# Minibinder mutations against S-adenosylmethionine decarboxylase

The target is S-adenosylmethionine decarboxylase from Flavobacteriaceae, an enzyme of polyamine synthesis. Its site consists largely of strands and neighboring loops, against which an 88-residue minibinder lays two helices. All structures and binding effects here are computed, not measured in a laboratory.

Target sequence: MKKNNEKYIALKAEMFHFDTWLSTTNTDQLKHELETLLIDSGFNIVNFIEHNFPIKGYTAVWLLAESHLAIHTFPDQEKTYLQISSCNENKLAVLKQKIKIT

Starting binder: GKDEEDEKLWIESFKEFFKDLLKLLEKANKYAKKHGEPPAFKAQFRSLFKAFFDFFKSFGDYYGDNFDFDFDDFLDEFEDFLKKLEKS

Predicted complex (target, then binder):
């Protein structure tokens, strides 16, 4: 039956991922520059939450129409983890090309 | 950094973040239903939570070697929450 192979192929293209480390932990800079990056990459920001962990740093999540971007700062290590997952491979590729924050 | 005080503060903070994350996802689910979004939107939520959950579990281990916090209960609660949203 050929139908099972067609379903299997369709299930393989759901999510695309990117992650990287940034050298800034400045929360105002992160919020401003990442929001601008998301908009310039064509994402639609649907919602946003942020949270300060005692002694562990700052977390923020932008919920996008088809995606999310999240950051976690590690101030005692002077670095920030960034991750994004998206069903939209093209917008993710544009974001990866445009990212300049370090 | 060692000690039970830092671990306790982190756990309470994570509980607050978890509540806020669930509220965010509930609002996003209402948005998706209003705009006819496909079920892939919930797959994005699951991917987000699992990535954060794994990352925070490693973060807890980093700051507290004897950190005895069971993230599996939060993962189970999150999966039940998603099932509730799908059936509502």
């Amino acid at each position: 039956m050929k139908k099972n192979n067609e379903k299997y192929i369709a299930l393989k293209a759901e999510m695309f991922h990117f992650d990287t480390w940034l050298s800034t932990t400045n929360t105002d800079q992160l919020k401003h520059e990442l929001e601008t990056l998301l908009i310039d990459s064509g994402f639609n920001i649907v919602n946003f939450i942020e949270h300060n962990f005692p002694i562990k740093g700052y977390t923020a999540v932008w919920l996008l129409a088809e995606s999310h971007l999240a950051i976690h700062t590690f101030p005692d290590q002077e670095k920030t983890y960034l991750q994004i997952s998206s069903c939209n491979e093209n917008k993710l590729a544009v974001l990866k090309q445009k990212i300049k924050i370090t | 950094g060692k000690d039970e005080e830092d671990e306790k503060l982190w756990i309470e903070s994570f509980k607050e973040f978890f509540k806020d994350l669930l509220k965010l996802l509930e609002k996003a689910n209402k948005y998706a239903k209003k705009h006819g979004e496909p079920p892939a939107f919930k797959a994005q939520f699951r991917s987000l939570f699992k990535a954060f959950f794994d990352f925070f579990k490693s973060f807890g281990d980093y700051y507290g070697d004897n950190f005895d916090f069971d993230f599996d209960d939060f993962l189970d609660e999150f999966e039940d929450f998603l099932k509730k949203l799908e059936k509502s």

Each variant is built on and compared with the best design so far, and mutations carry forward only where stated.

## Lys27Leu

Lys27Leu is predicted to leave binding essentially unchanged. Either side chain only grazes target Asn47 from the first helix, which may explain why losing the charge matters little.

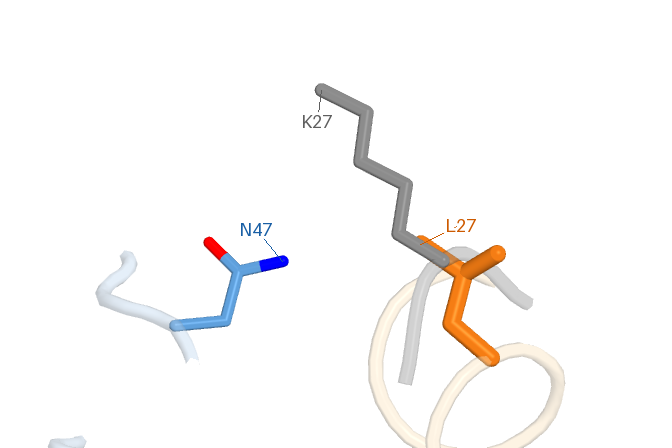
Lys27Leu beside target Asn47, with the old side chain gray, the new one orange and target residues blue. The close-ups each come from a single predicted structure, whose polar contacts are dashed; a bond that most other predictions lack is treated as absent in the text.

## Ser13Phe and Phe55His

Ser13Phe with Phe55His seems, in the prediction, to hurt binding badly. Binder Ser13 hydrogen-bonds to target His51, while Phe55, on the second helix, rests against target His72 and Phe74. The variant cannot be placed reliably, so its contacts cannot show which mutation is responsible.

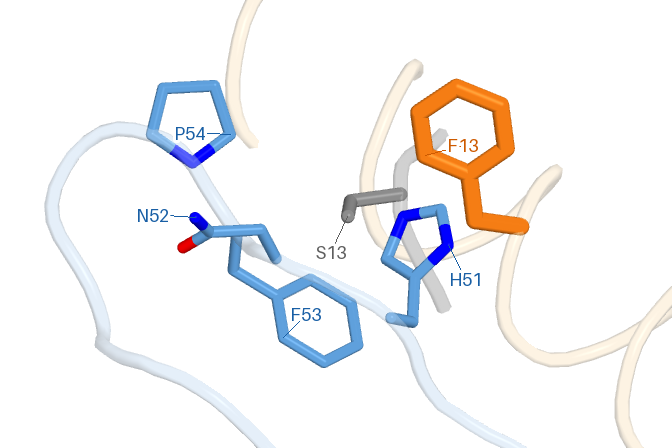
Ser13Phe with target His51, Asn52, Phe53 and Pro54.

## Ser13Trp, Leu21Gly and Lys27Asn

The Ser13Trp, Leu21Gly and Lys27Asn variant is predicted to bind far more weakly, and its placement is uncertain. Tryptophan removes the serine hydroxyl near target His51, and glycine could destabilize the first helix where Leu21 brushes target Ile49. Neither effect is isolated.

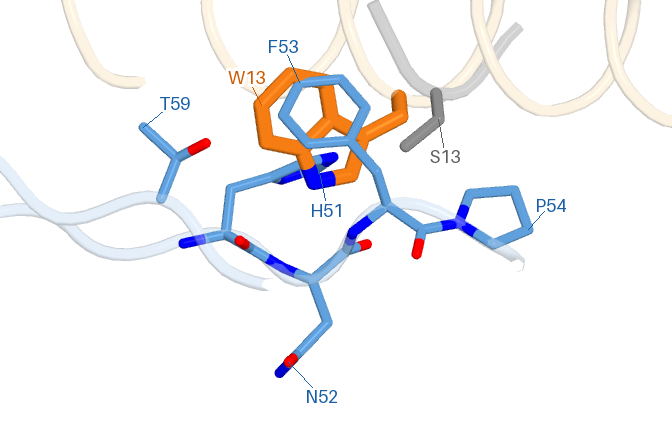
Ser13Trp near target His51, Phe53 and Pro54, with the variant laid onto the earlier design's pose.

## Ser58Leu

Next to the best design so far, the Ser58Leu variant is predicted to bind better. The second-helix serine has no lasting target contact, whereas leucine reaches target Trp21 and Tyr81, probably burying aromatic surface that serine is too short to cover. Ser58Leu carries forward.

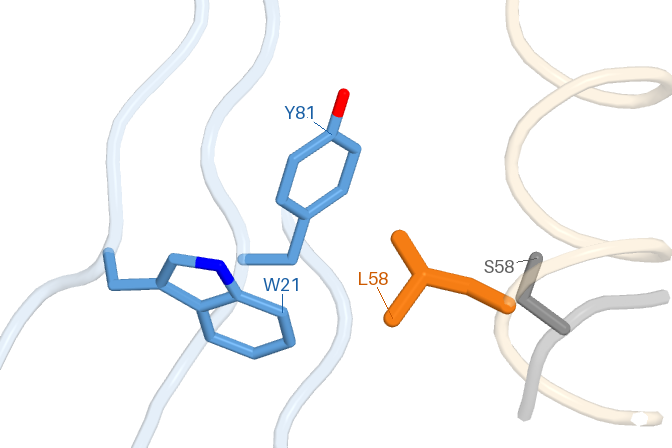
Ser58Leu with target Trp21 and Tyr81, with the old binder laid onto the new pose.

## Trp10Leu, Leu21Phe and Leu58Val

With Trp10Leu, Leu21Phe and Leu58Val, modelled binding worsens sharply. Binder Leu10 keeps target Phe53 and adds Lys56, but Phe21 only skims target Ile49. The shorter Val58 loses target Trp21 and Tyr81, merely brushing Phe74. Those weakened contacts plausibly share the blame.

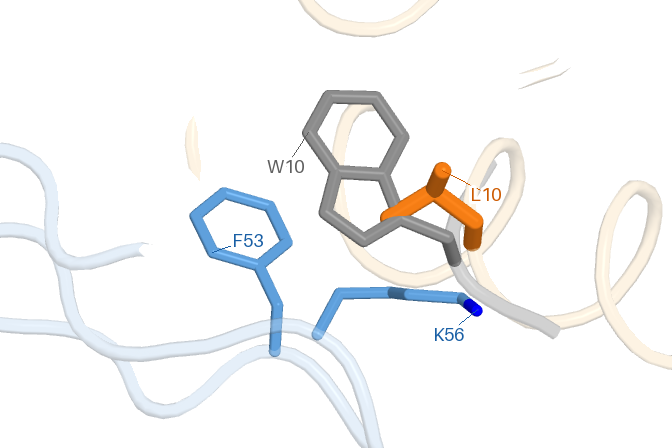
Trp10Leu with target Phe53 and Lys56.

## Asp6Ile and Leu24Lys

Carrying Asp6Ile and Leu24Lys, the binder is impaired in predicted binding. Position 6 meets target Ile55 either way. On the first helix, Lys24 retains target Asn47 and Ile49 but loses Leu63, suggesting that a charge suits this largely nonpolar patch poorly.

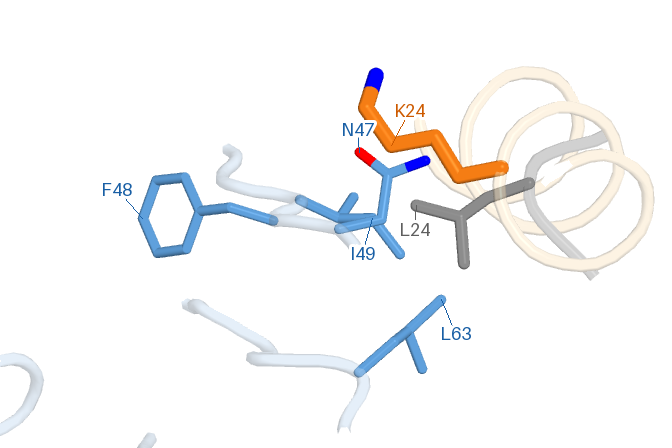
Leu24Lys with target Asn47, Phe48, Ile49 and Leu63.

## Phe55Gln

Phe55Gln weakens predicted binding. Glutamine keeps target His72 but exchanges Phe74 for Tyr81. A flexible, polar side chain probably covers these rings less effectively than phenylalanine does.

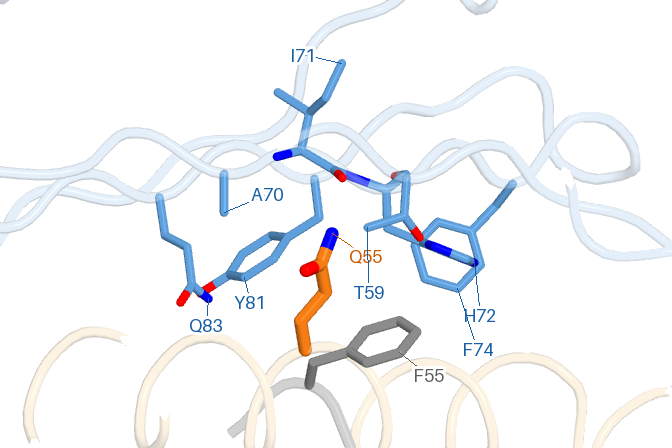
Phe55Gln among target residues including His72, Phe74 and Tyr81.

## Leu24Tyr, Gln44Asp and Ser47Leu

Together, Leu24Tyr, Gln44Asp and Ser47Leu seem very harmful to computed binding, and no dependable placement emerges. Binder Gln44, early in the second helix, hydrogen-bonds to the backbone of target Ala65 and Ser67. Aspartate lacks its donor group and might repel target Glu66, though added bulk at 24 or 47 could also matter.

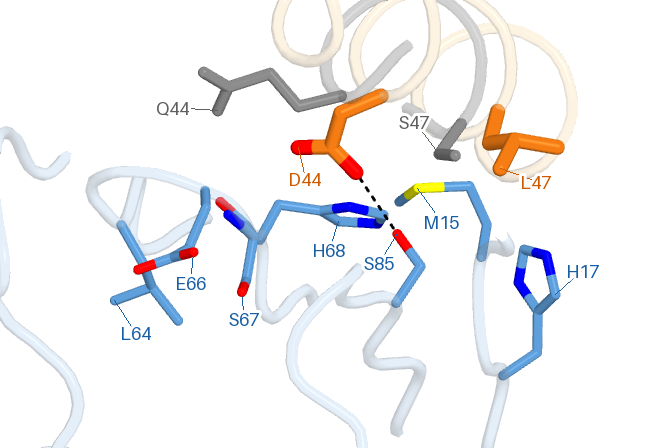
Gln44Asp and Ser47Leu near target Met15, Glu66, Ser67 and His68.

## Ser13Trp and Ala43Ile

All told, the Ser13Trp and Ala43Ile variant is expected to bind much more weakly. Position 43 touches target Met15 either way. Binder Trp13 still meets target Phe53 and Pro54 but loses serine's hydrogen bonding to His51, the likelier cause.

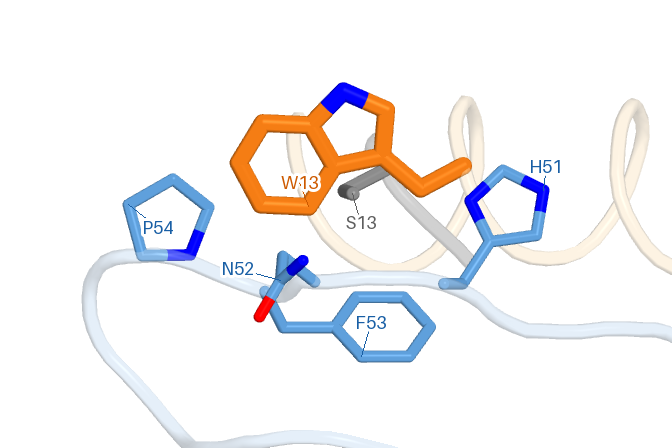
Ser13Trp with target His51, Asn52, Phe53 and Pro54.

## Gln44Asn and Ser47Ala

The Gln44Asn and Ser47Ala variant binds better than the best design so far in the prediction. Asparagine keeps the backbone hydrogen bonds to target Ala65 and Ser67 and adds bonds to the backbone and side chain of His68. Binder Ala47 touches target Met15 more lightly than serine does. The shorter amide may fit better, although its contribution is not isolated. Both mutations carry forward.

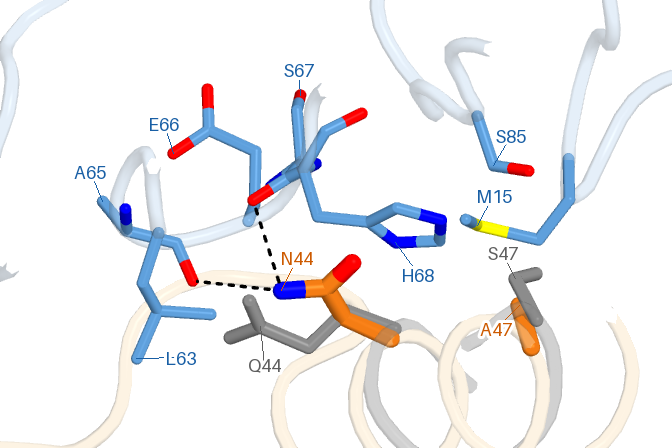
Gln44Asn and Ser47Ala near target Met15, Ala65, Glu66, Ser67 and His68.

## Phe17Ala

Predicted binding with Phe17Ala worsens. The first-helix phenylalanine spans target Ile49, His51 and Thr59, while alanine reaches only His51. Binder Ser13 also loses some hydrogen bonding to target His51, so bulk at 17 may support its neighbors as well as cover the strands.

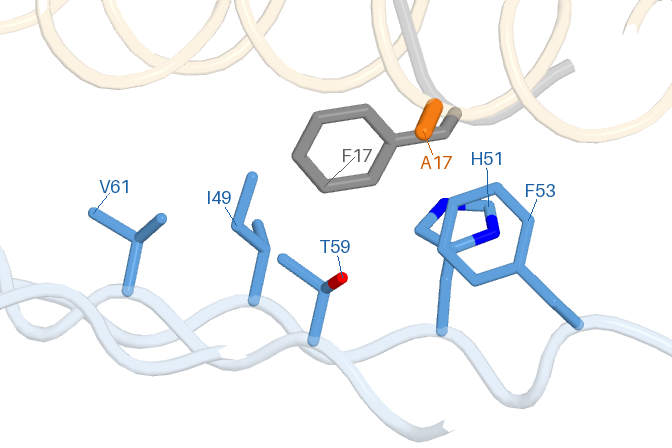
Phe17Ala with target Ile49, His51, Phe53, Thr59 and Val61.

## Tyr63Phe

Carrying Tyr63Phe, the binder is about unchanged in modelled binding. Neither ring, late in the second helix, holds a steady target contact in this comparison, so the hydroxyl appears dispensable here.

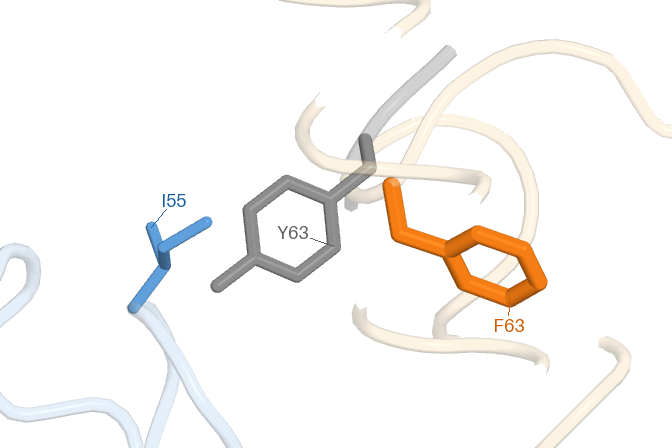
Tyr63Phe with target Ile55.

## Ser13Asn, Ala40Ser and Leu48Arg

Combining Ser13Asn, Ala40Ser and Leu48Arg weakens predicted binding. Although polar, binder Asn13 fails to hydrogen-bond to target His51. In the binder's loop, position 40 moves from target Cys87 to Ala13. Binder Arg48 gives up leucine's contacts with target Val61 and His68 for Met15 and backbone hydrogen bonds to Leu64 and Ser67. The whole binder shifts, making individual effects hard to separate.

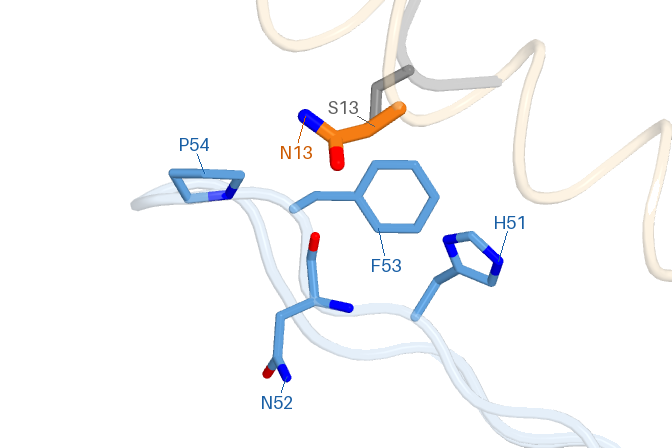
Ser13Asn with target His51, Asn52, Phe53 and Pro54.

## Trp10Phe, Ala51Ser and Tyr62Ile

The combination of Trp10Phe, Ala51Ser and Tyr62Ile seems to help computed binding. Binder Phe10 keeps target Phe53 and adds Lys56. Binder Ser51 hydrogen-bonds to target His68 and, through backbone, to Gln83, which alanine only touches. Binder Ile62 keeps target Phe74 and Gln77 and adds Trp21. Both polar and nonpolar gains may contribute, and all three mutations carry forward.

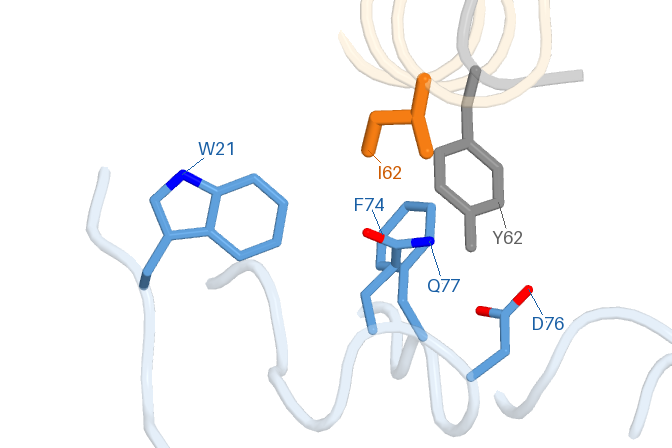
Tyr62Ile with target Trp21, Phe74, Asp76 and Gln77.

## Phe17Leu and Leu24Met

The Phe17Leu and Leu24Met variant is predicted to bind much as before. Binder Leu17 trades target Ile49 for Phe53, while Met24 keeps leucine's partners and adds target Phe48. Both remain sizeable and hydrophobic, which probably preserves coverage of the strands.

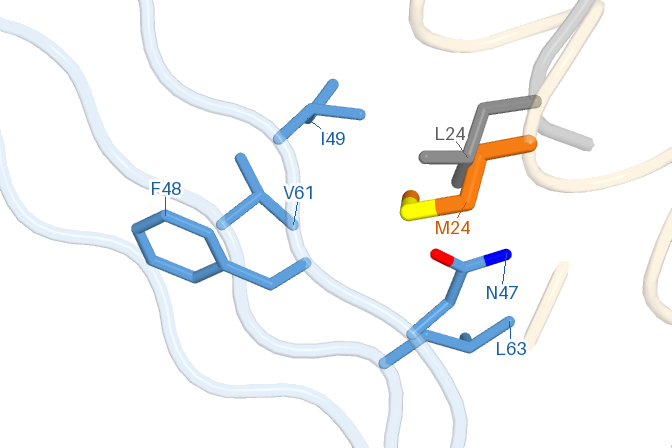
Leu24Met with target Asn47, Phe48, Ile49, Val61 and Leu63.

## Leu48Ile and Asp54Pro

The Leu48Ile and Asp54Pro variant is modelled to bind far worse than the best design so far. Binder Ile48 keeps target Val61 and His68, and Pro54 reaches target Trp21 and Tyr81, where aspartate only brushes Gln83. These contacts do not explain the loss. Proline may distort the second helix, consistent with the binder's shifted position.

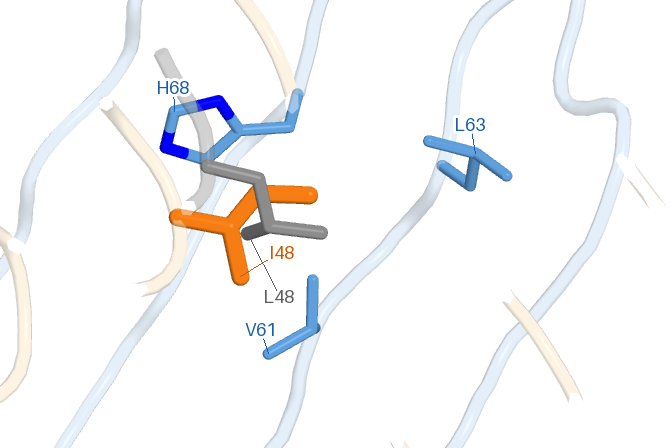
Leu48Ile with target Val61, Leu63 and His68.

## The final design

The best design overall carries Trp10Phe, Gln44Asn, Ser47Ala, Ala51Ser, Ser58Leu and Tyr62Ile. Its interface is modelled with confidence, and it is predicted to bind far better than the starting design.

Final binder: GKDEEDEKLFIESFKEFFKDLLKLLEKANKYAKKHGEPPAFKANFRALFKSFFDFFKLFGDIYGDNFDFDFDDFLDEFEDFLKKLEKS

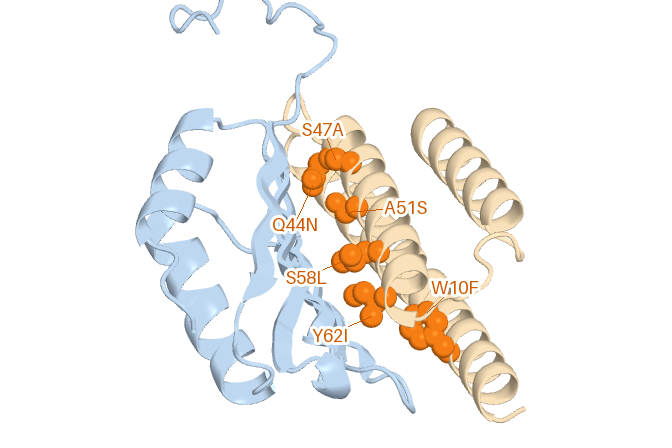
The final complex, with the target pale blue, the binder pale orange and side chains that differ from the start as orange spheres.

## What the predictions favor

The predictions favor broad hydrophobic coverage of the target's strands. Binder positions 17 and 24 suit sizeable nonpolar side chains over target Ile49, Thr59 and Leu63, with Leu48 and Phe52 against target Val61. Binder Phe10 meets target Phe53, while Phe55, Leu58 and Ile62 cover the aromatic patch of target Trp21, Phe74 and Tyr81. Of the favorable mutations, only Ser58Leu is tested alone.

Small polar residues supply the hydrogen bonds: binder Ser13 to target His51, Asn44 to the target backbone from Ala65 to His68, and Ser51 to target His68 and Gln83.

The predictions argue against alanine at binder position 17 and glutamine at 55. Combined mutations also suggest, less firmly, avoiding larger residues at 13, charges at 24, 44 or 48, a shorter side chain at 58, and glycine or proline within the helices.